Designing a nanobody against a bacterial polymerase beta nucleotidyltransferase domain-containing protein

Target sequence: MLDLEPEHLEVIQRLLAVRLPAREVRAFGSRVRGRAKPTADLDLAVMGAEPIPDLVQAELRADFEESDLPFRVDLLAWQDAPAGLREIIAREGVAVQTDPAR

Starting nanobody sequence: QVQLVESGGGLVQAGGSLRLSCAASGFTFGIQWMAWYRQAPGKEREWVAAINVFSGATRYADSVKGRFTISRDNAKNTVYLQMNSLKPEDTAVYYCNVKVVTVDTGRQDYWGQGTQVTVSA

Here is the predicted structure of the unmutated complex.
Amino acid sequence: MLDLEPEHLEVIQRLLAVRLPAREVRAFGSRVRGRAKPTADLDLAVMGAEPIPDLVQAELRADFEESDLPFRVDLLAWQDAPAGLREIIAREGVAVQTDPAR
Amino acid sequence: QVQLVESGGGLVQAGGSLRLSCAASGFTFGIQWMAWYRQAPGKEREWVAAINVFSGATRYADSVKGRFTISRDNAKNTVYLQMNSLKPEDTAVYYCNVKVVTVDTGRQDYWGQGTQVTVSA
């Protein structure tokens, strides 16, 4: 369950599909736990052991900033998160983009 | 409701070709990945190929790279798997899959009934 408007999820999915088309991406934080403010940040984790290429990350961040989303999107590589947060994301994270092989 | 219907399977000699089709309904082609999986008798279902219906990006399992091509026709809500240079090892039931993500349900996987591909030596 995601605390997002469907049209906002569609924007996020389209931008991810252009820049990171094969990577599983999960939402976590307040938008997954409920009671997020309409302007609360959206926290996204790019799952897996592979790094996010620097150029791709920069372009995706710029795409989100240039979008009509009424909130900021924070993007991290799951493997770079502290172990406790990695476990939370793996357990409680909600997919916004899937890995096509999984 | 989401439905996937595979077709195009059959019996073919090694070295031959087949084209599988997967007609989708019950959702709007948007940003989903659609995929082909296969399952040989006594084995686990394995991923074969996928296409992002929005971007056209493709991915292939190593065992089929260079022989299989996945493509889409969004106007027909259909995904294809062109299988060339078929080997007896490609014998399996081939399944179409779509992964759909919504705010209410998160990820849901949908599967077709499968189509049999048999490659004789």

The site combines the target's N-terminal stretch, including a helical face from P6 to V18 and a loop at P21 and A22, with its C-terminal strand and tail, V94 to R102. At the start, the binder's CDR1 and CDR2 meet the helix and loop, CDR3 reaches both ends of the target chain, and framework W47 lies against target A101. Residues are numbered sequentially along each chain, without an antibody scheme. All structures and binding outcomes here are computed predictions, not measurements.

Round 1 makes the binder mutations N52R, T102A and V103D. N52 grazes target A17 and P21, and T102 grazes target L9. V103 sits against target L2, L4, P6 and L9, sharing a backbone hydrogen bond with L2. The variant's predicted binding falls far below that of the starting design. No reliable pose emerges. A charge in that hydrophobic patch is a plausible cause, though the other mutations may contribute.

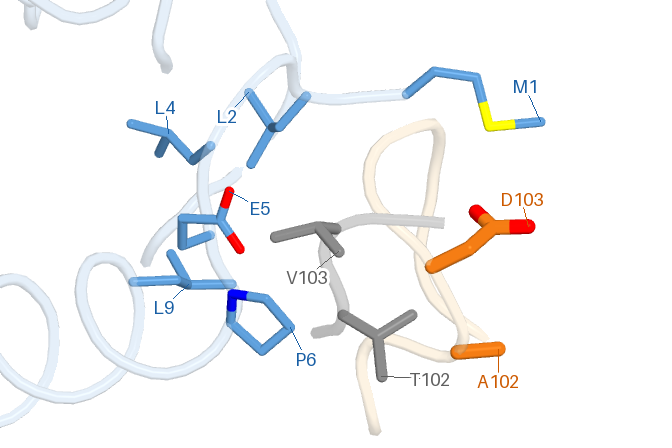
V103D and T102A laid onto the earlier pose near target L2, L4, P6 and L9, with old side chains gray, new ones orange and target residues blue. Dashes in these pictures mark polar contacts in a single prediction; a bond that most other predictions lack is treated as absent in the text.

Round 2 tries V101F and D104W in CDR3. V101 rests on target V96, while D104 only brushes target M1. Predicted recognition of the target is poorer than in the starting design. F101 spreads over target A95 to T98 and W104 covers target M1, but binder W33 loses target A22. The added bulk may shift the neighboring contacts unfavorably.

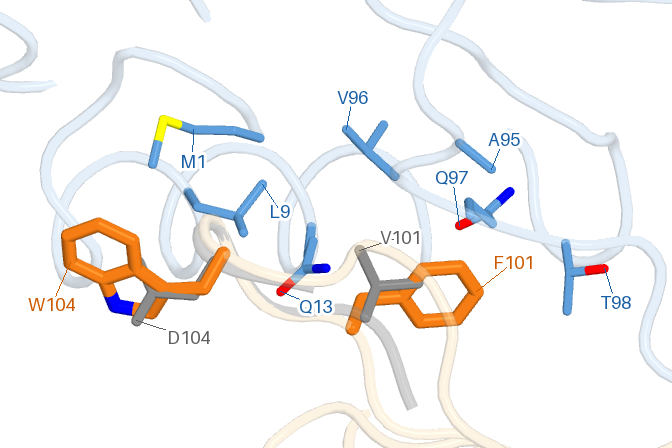
V101F and D104W with target M1 and A95 to T98.

Round 3 pairs F54Y in CDR2 with D109E in CDR3. F54 leans on target V18, and D109 has no lasting contact. When these mutations are introduced, predicted binding improves, and both are carried forward. Y54 lies against target Q13 and R14 and hydrogen bonds to Q13, while E109 just reaches target R102. Binder I31 leaves the helix, and binder Q32 engages target Q97 and hydrogen bonds to the backbone of target V96 and T98. This new hold on the strand may explain the gain, which cannot be assigned to either mutation alone.

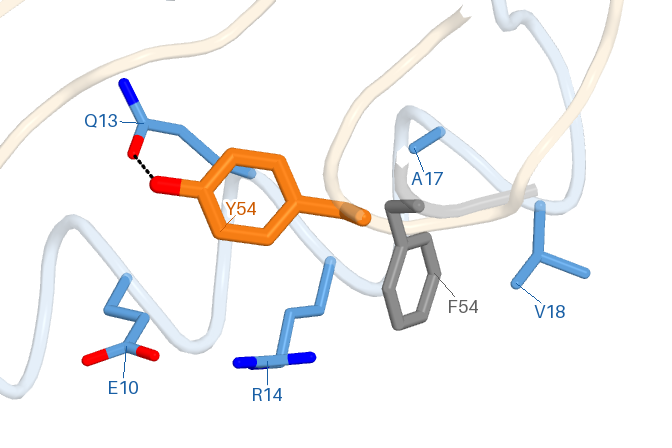
F54Y beside target Q13, R14 and V18.

Round 4 tests N52Y and D104N. Both old residues make only light contact, N52 with target A17 and P21, and D104 with target M1. The binder is predicted to hold the target far less firmly than the best design so far. Without a dependable pose, the contacts cannot say why.

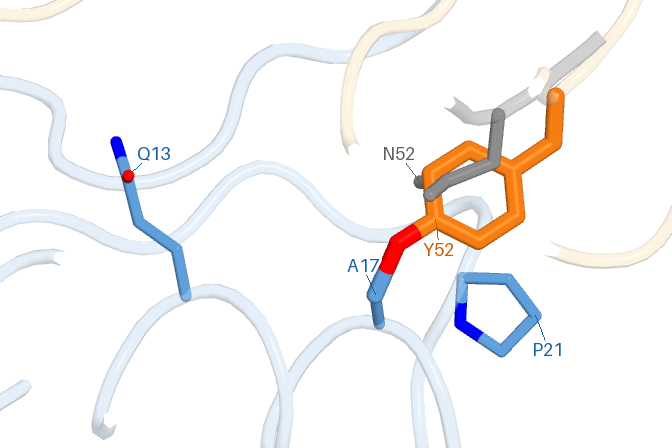
N52Y near target Q13, A17 and P21.

Round 5 brings K99N and R107A. K99 lies on target P100 and hydrogen bonds to its backbone, while R107 lies on target T98 and bonds to the backbone of target R102. With the pair applied, binding is expected to be reduced. N99 touches target T98, and A107 only skims target A95 and T98. Both bonds to the tail are gone, and new packing by binder A50 and V103 apparently does not compensate.

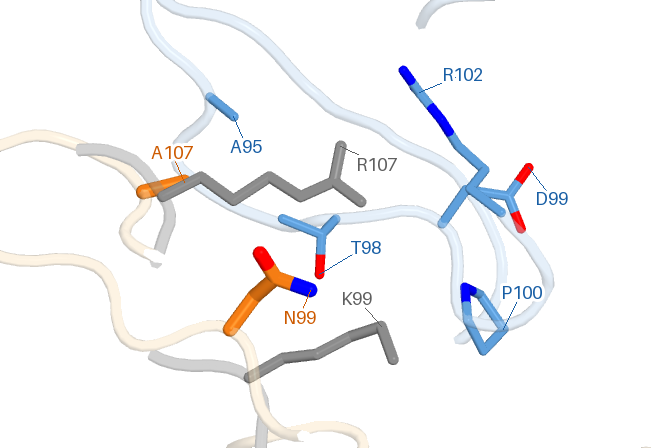
K99N and R107A with target T98, P100 and R102.

Round 6 combines N52Y, A57S and R107S. N52 is loosely against target A17 and P21, A57 rests on P21, and R107 holds target T98 and R102. In predicted binding, the variant greatly underperforms the best design so far. Y52 presses on target A17 and P21 and bonds to the A17 backbone, S57 loses contact, and S107 scarcely reaches target T98. Binder Q32 gives up its hold on target V96 to T98, suggesting that the larger ring is accommodated at the strand's expense.

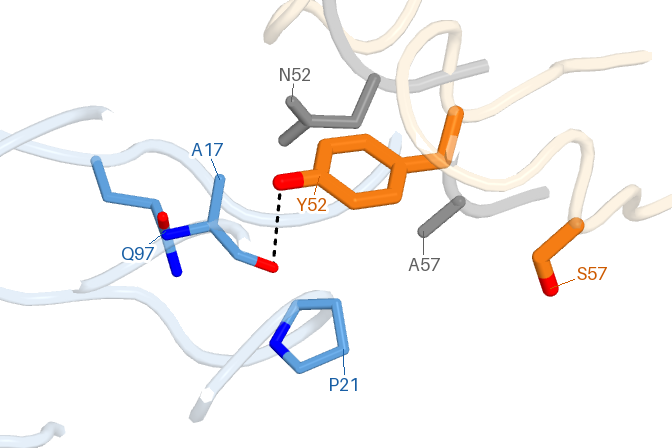
N52Y and A57S with target A17, P21 and Q97.

Round 7 again uses N52Y and A57S, both beside target P21, now with Q108V at a position that has no stable contact. Predicted recognition is far poorer than in the best design so far, and no trustworthy pose is found. Binder R107 is intact this time, so suspicion falls on the shared CDR2 mutations, especially N52Y, which also appears in round 4.

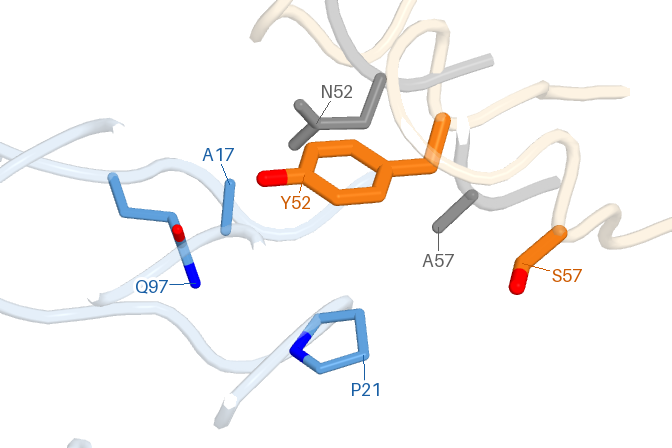
N52Y and A57S near target A17, P21 and Q97.

Round 8 makes N52H, R107A and E109D. N52 grazes target A17 and P21, R107 engages target T98 and R102, and E109 brushes R102. When these enter the best design so far, predicted binding is greatly weakened. H52 settles on target A17, A107 keeps only faint contacts, and D109 has none. Binder Q32 again leaves the strand, so a ring at position 52 may be displacing the binder, although the CDR3 mutations could share the blame.

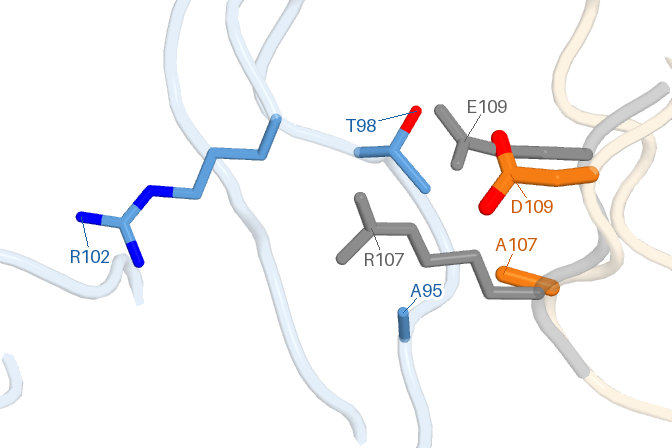
R107A and E109D with target A95, T98 and R102.

Round 9 tries Y54F, K99D and R107S. Y54 hydrogen bonds to target Q13, and K99 and R107 to the backbone of the target's tail. The modelled binder holds the target much less firmly. F54 shifts to target R14, A17 and V18, binder D99 bonds to target T98, and S107 hardly touches it. The strand contacts of binder Q32 disappear. One possible cost is placing an acid near the target's own D99.

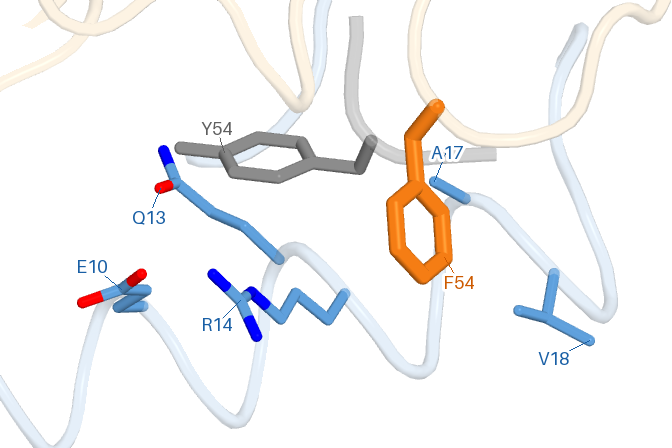
Y54F with target Q13, R14, A17 and V18.

Round 10 introduces K99E and D104Y. K99 holds target P100, and D104 skims target M1. With these applied, predicted binding is sharply reduced. E99 bonds to target T98 in place of P100, and Y104 rests on target P6. As in round 9, an acid at binder position 99 accompanies a large loss despite its new hydrogen bond, which fits charge repulsion without proving it.

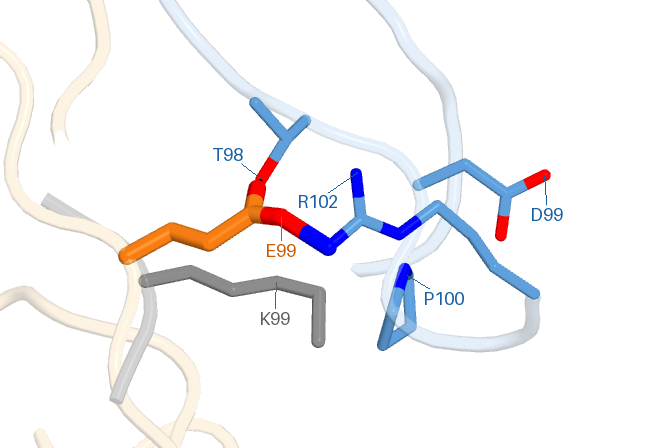
K99E beside target T98, D99, P100 and R102.

Round 11 tests W33Y in CDR1 with A57H. W33 spans target P21 and P100 and bonds to the backbone of target T98, while A57 also touches P21. The variant's predicted binding falls short of the best design so far. Y33 contacts target T98 and P100 and bonds to the backbone of target A22, and H57 keeps P21. Tyrosine may be a poor substitute for the broad indole and its bond to the tail, though H57 could also matter.

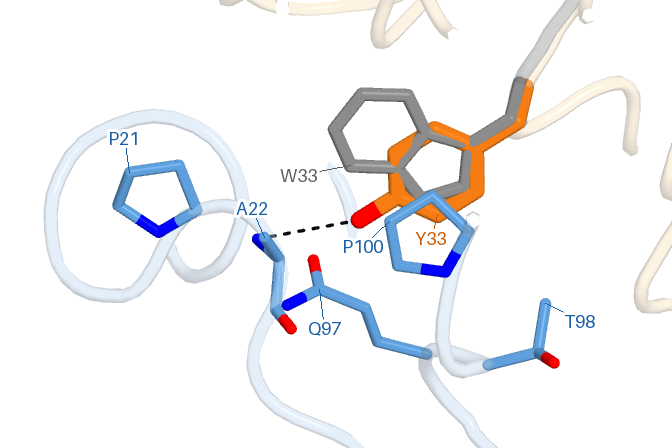
W33Y among target P21, A22, T98 and P100.

Round 12 combines A57S, K99G and R107S. A57 rests on target P21, K99 on target P100, and R107 on target T98, the latter two also bonding to the tail's backbone. Predicted recognition is improved over the best design so far, and all three mutations are carried forward. The new residues themselves touch little or nothing. However, binder W33 gains a hydrogen bond to target T98, framework Y37 gains one to the backbone of target P100, and binder A50 meets that proline. Binder W33 loses target P21, and binder V101 loses target Q13 and A95. Removing the side chain at position 99 may let the tail settle against the framework in a way that asparagine and the acids do not, but glycine is never tested alone.

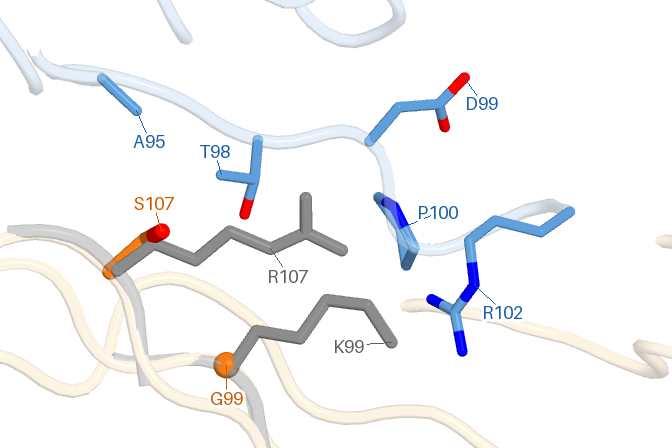
R107S and K99G with target T98, D99, P100 and R102.

Round 13 makes S55W, S57L and R59L in CDR2. S55 touches target A17 and V18 and bonds to the A17 backbone, and S57 grazes target P21. R59 lies on target A22 and forms a salt bridge with target D99. When these mutations are introduced, predicted binding weakens. W55 bonds to the backbone of target R14 and, like L57, contacts target V18, while L59 hardly reaches target A22. The extra hydrophobic surface probably fails to repay the lost salt bridge.

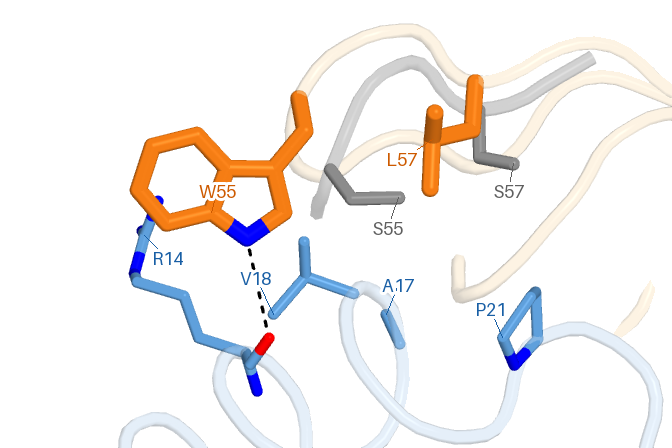
S55W and S57L with target R14, A17, V18 and P21.

Round 14 tries Y54F and S107A. Y54 lies along target E10, Q13 and R14 and bonds to Q13, while S107 brushes target A95 and T98. The binder is predicted to hold the target about as firmly, and the best design so far stays unchanged. F54 keeps the same packing and A107 the same light contacts. In this background, the ring at position 54 seems to matter more than its hydroxyl.

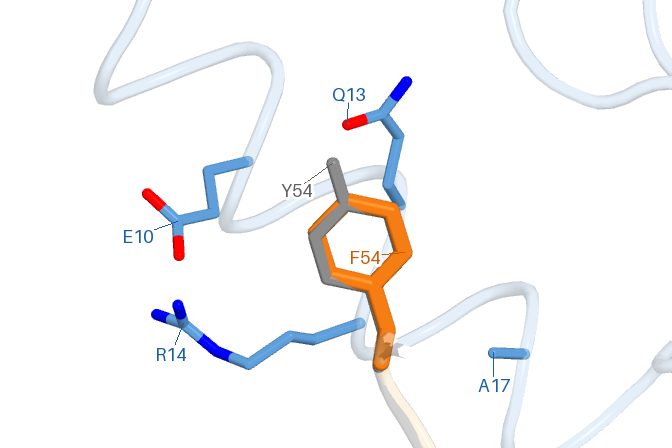
Y54F against target E10, Q13 and R14.

Round 15 brings A50I and D104F. A50 sits against target P100, and D104 grazes target M1. With both applied, binding is expected to be reduced. I50 still meets P100 and F104 finds target P6, but binder Y37 loses a hydrogen bond to the backbone of target R102, and binder Y54 and S55 lose some helix packing. The branched isoleucine may leave too little room for the tail.

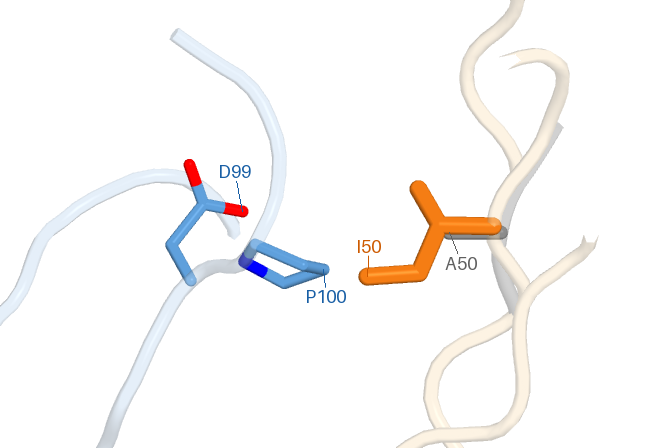
A50I beside target D99 and P100.

Round 16 pairs Y54F with D104S. Y54 has its helix contacts and its bond to target Q13, and D104 its slight touch on target M1. The variant's predicted binding roughly parallels the best design so far, which is retained. F54 preserves the packing and S104 still skims M1, although binder S55 loses its bond to target A17 and its contact with V18. Again the hydroxyl at position 54 looks dispensable.

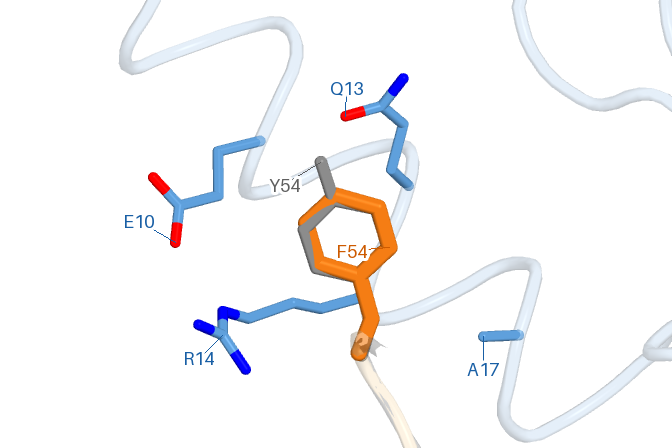
Y54F with target E10, Q13, R14 and A17.

Round 17 tests A35R, D104Q and S107V. A35 lightly touches target P100, D104 target M1, and S107 target A95 and T98. Predicted recognition is far poorer than in the best design so far. R35 hydrogen bonds to target T98 and the backbone of target D99 and P100, and lies against target R102. V107 meets T98, and Q104 changes little. Yet binder Q32 loses the strand, so the long arginine probably makes its bonds by pushing the tail out of place.

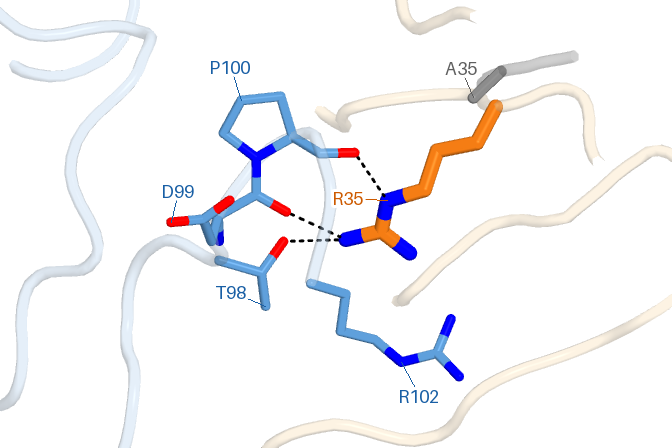
A35R with target T98, D99, P100 and R102.

Round 18 makes Y54H, R59Q and V103A. Y54 covers target E10, Q13 and R14, R59 pairs with target D99, and V103 fills the patch of target L2, L4, P6 and L9. The modelled binder holds the target less firmly. H54 keeps Q13 and R14 but loses E10, Q59 makes no salt bridge, and A103 retains only L2, including the backbone bond. Any of these losses could contribute.

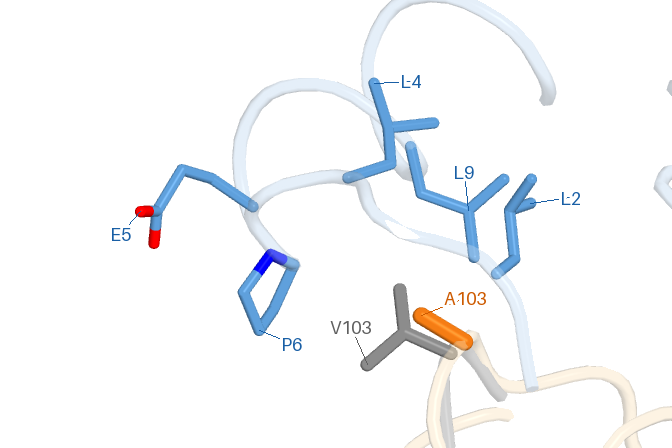
V103A with target L2, L4, P6 and L9.

The best design overall comes from round 12. It carries F54Y, A57S, K99G, R107S and D109E, and its predicted binding is far better than that of the start, with a confidently modelled interface.

Final sequence: QVQLVESGGGLVQAGGSLRLSCAASGFTFGIQWMAWYRQAPGKEREWVAAINVYSGSTRYADSVKGRFTISRDNAKNTVYLQMNSLKPEDTAVYYCNVGVVTVDTGSQEYWGQGTQVTVSA

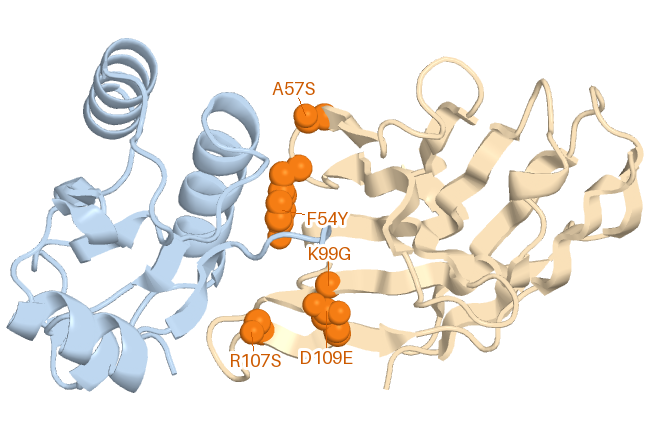
The whole final complex, with the target pale blue, the binder pale orange and side chains that differ from the start as orange spheres.

The predictions favor a binder that holds the target's C-terminal strand and leaves room for its tail. Binder Q32 bonds to the backbone of target V96 and T98, and every variant seen to lose that hold fares far worse. Binder W33, Y37 and W47 supply aromatic surface and hydrogen bonds along the tail, with small residues favored at binder positions 35, 50, 99 and 107. Two salt bridges flank them, binder R59 with target D99 and binder E109 with target R102. On the helix, the models favor tyrosine or phenylalanine at binder position 54 beside a small polar S55. In CDR3, valines suit position 101, against target V96, and position 103, against the hydrophobic N-terminal patch.

The same predictions argue against larger residues at binder positions 35, 50 and 52, an acid at 99, a charged or shortened side chain at 103, and loss of the positive charge at 59. These preferences are inferred from mutations made in groups. Across them, a new local contact seldom helps when it disturbs the hold on the strand and tail.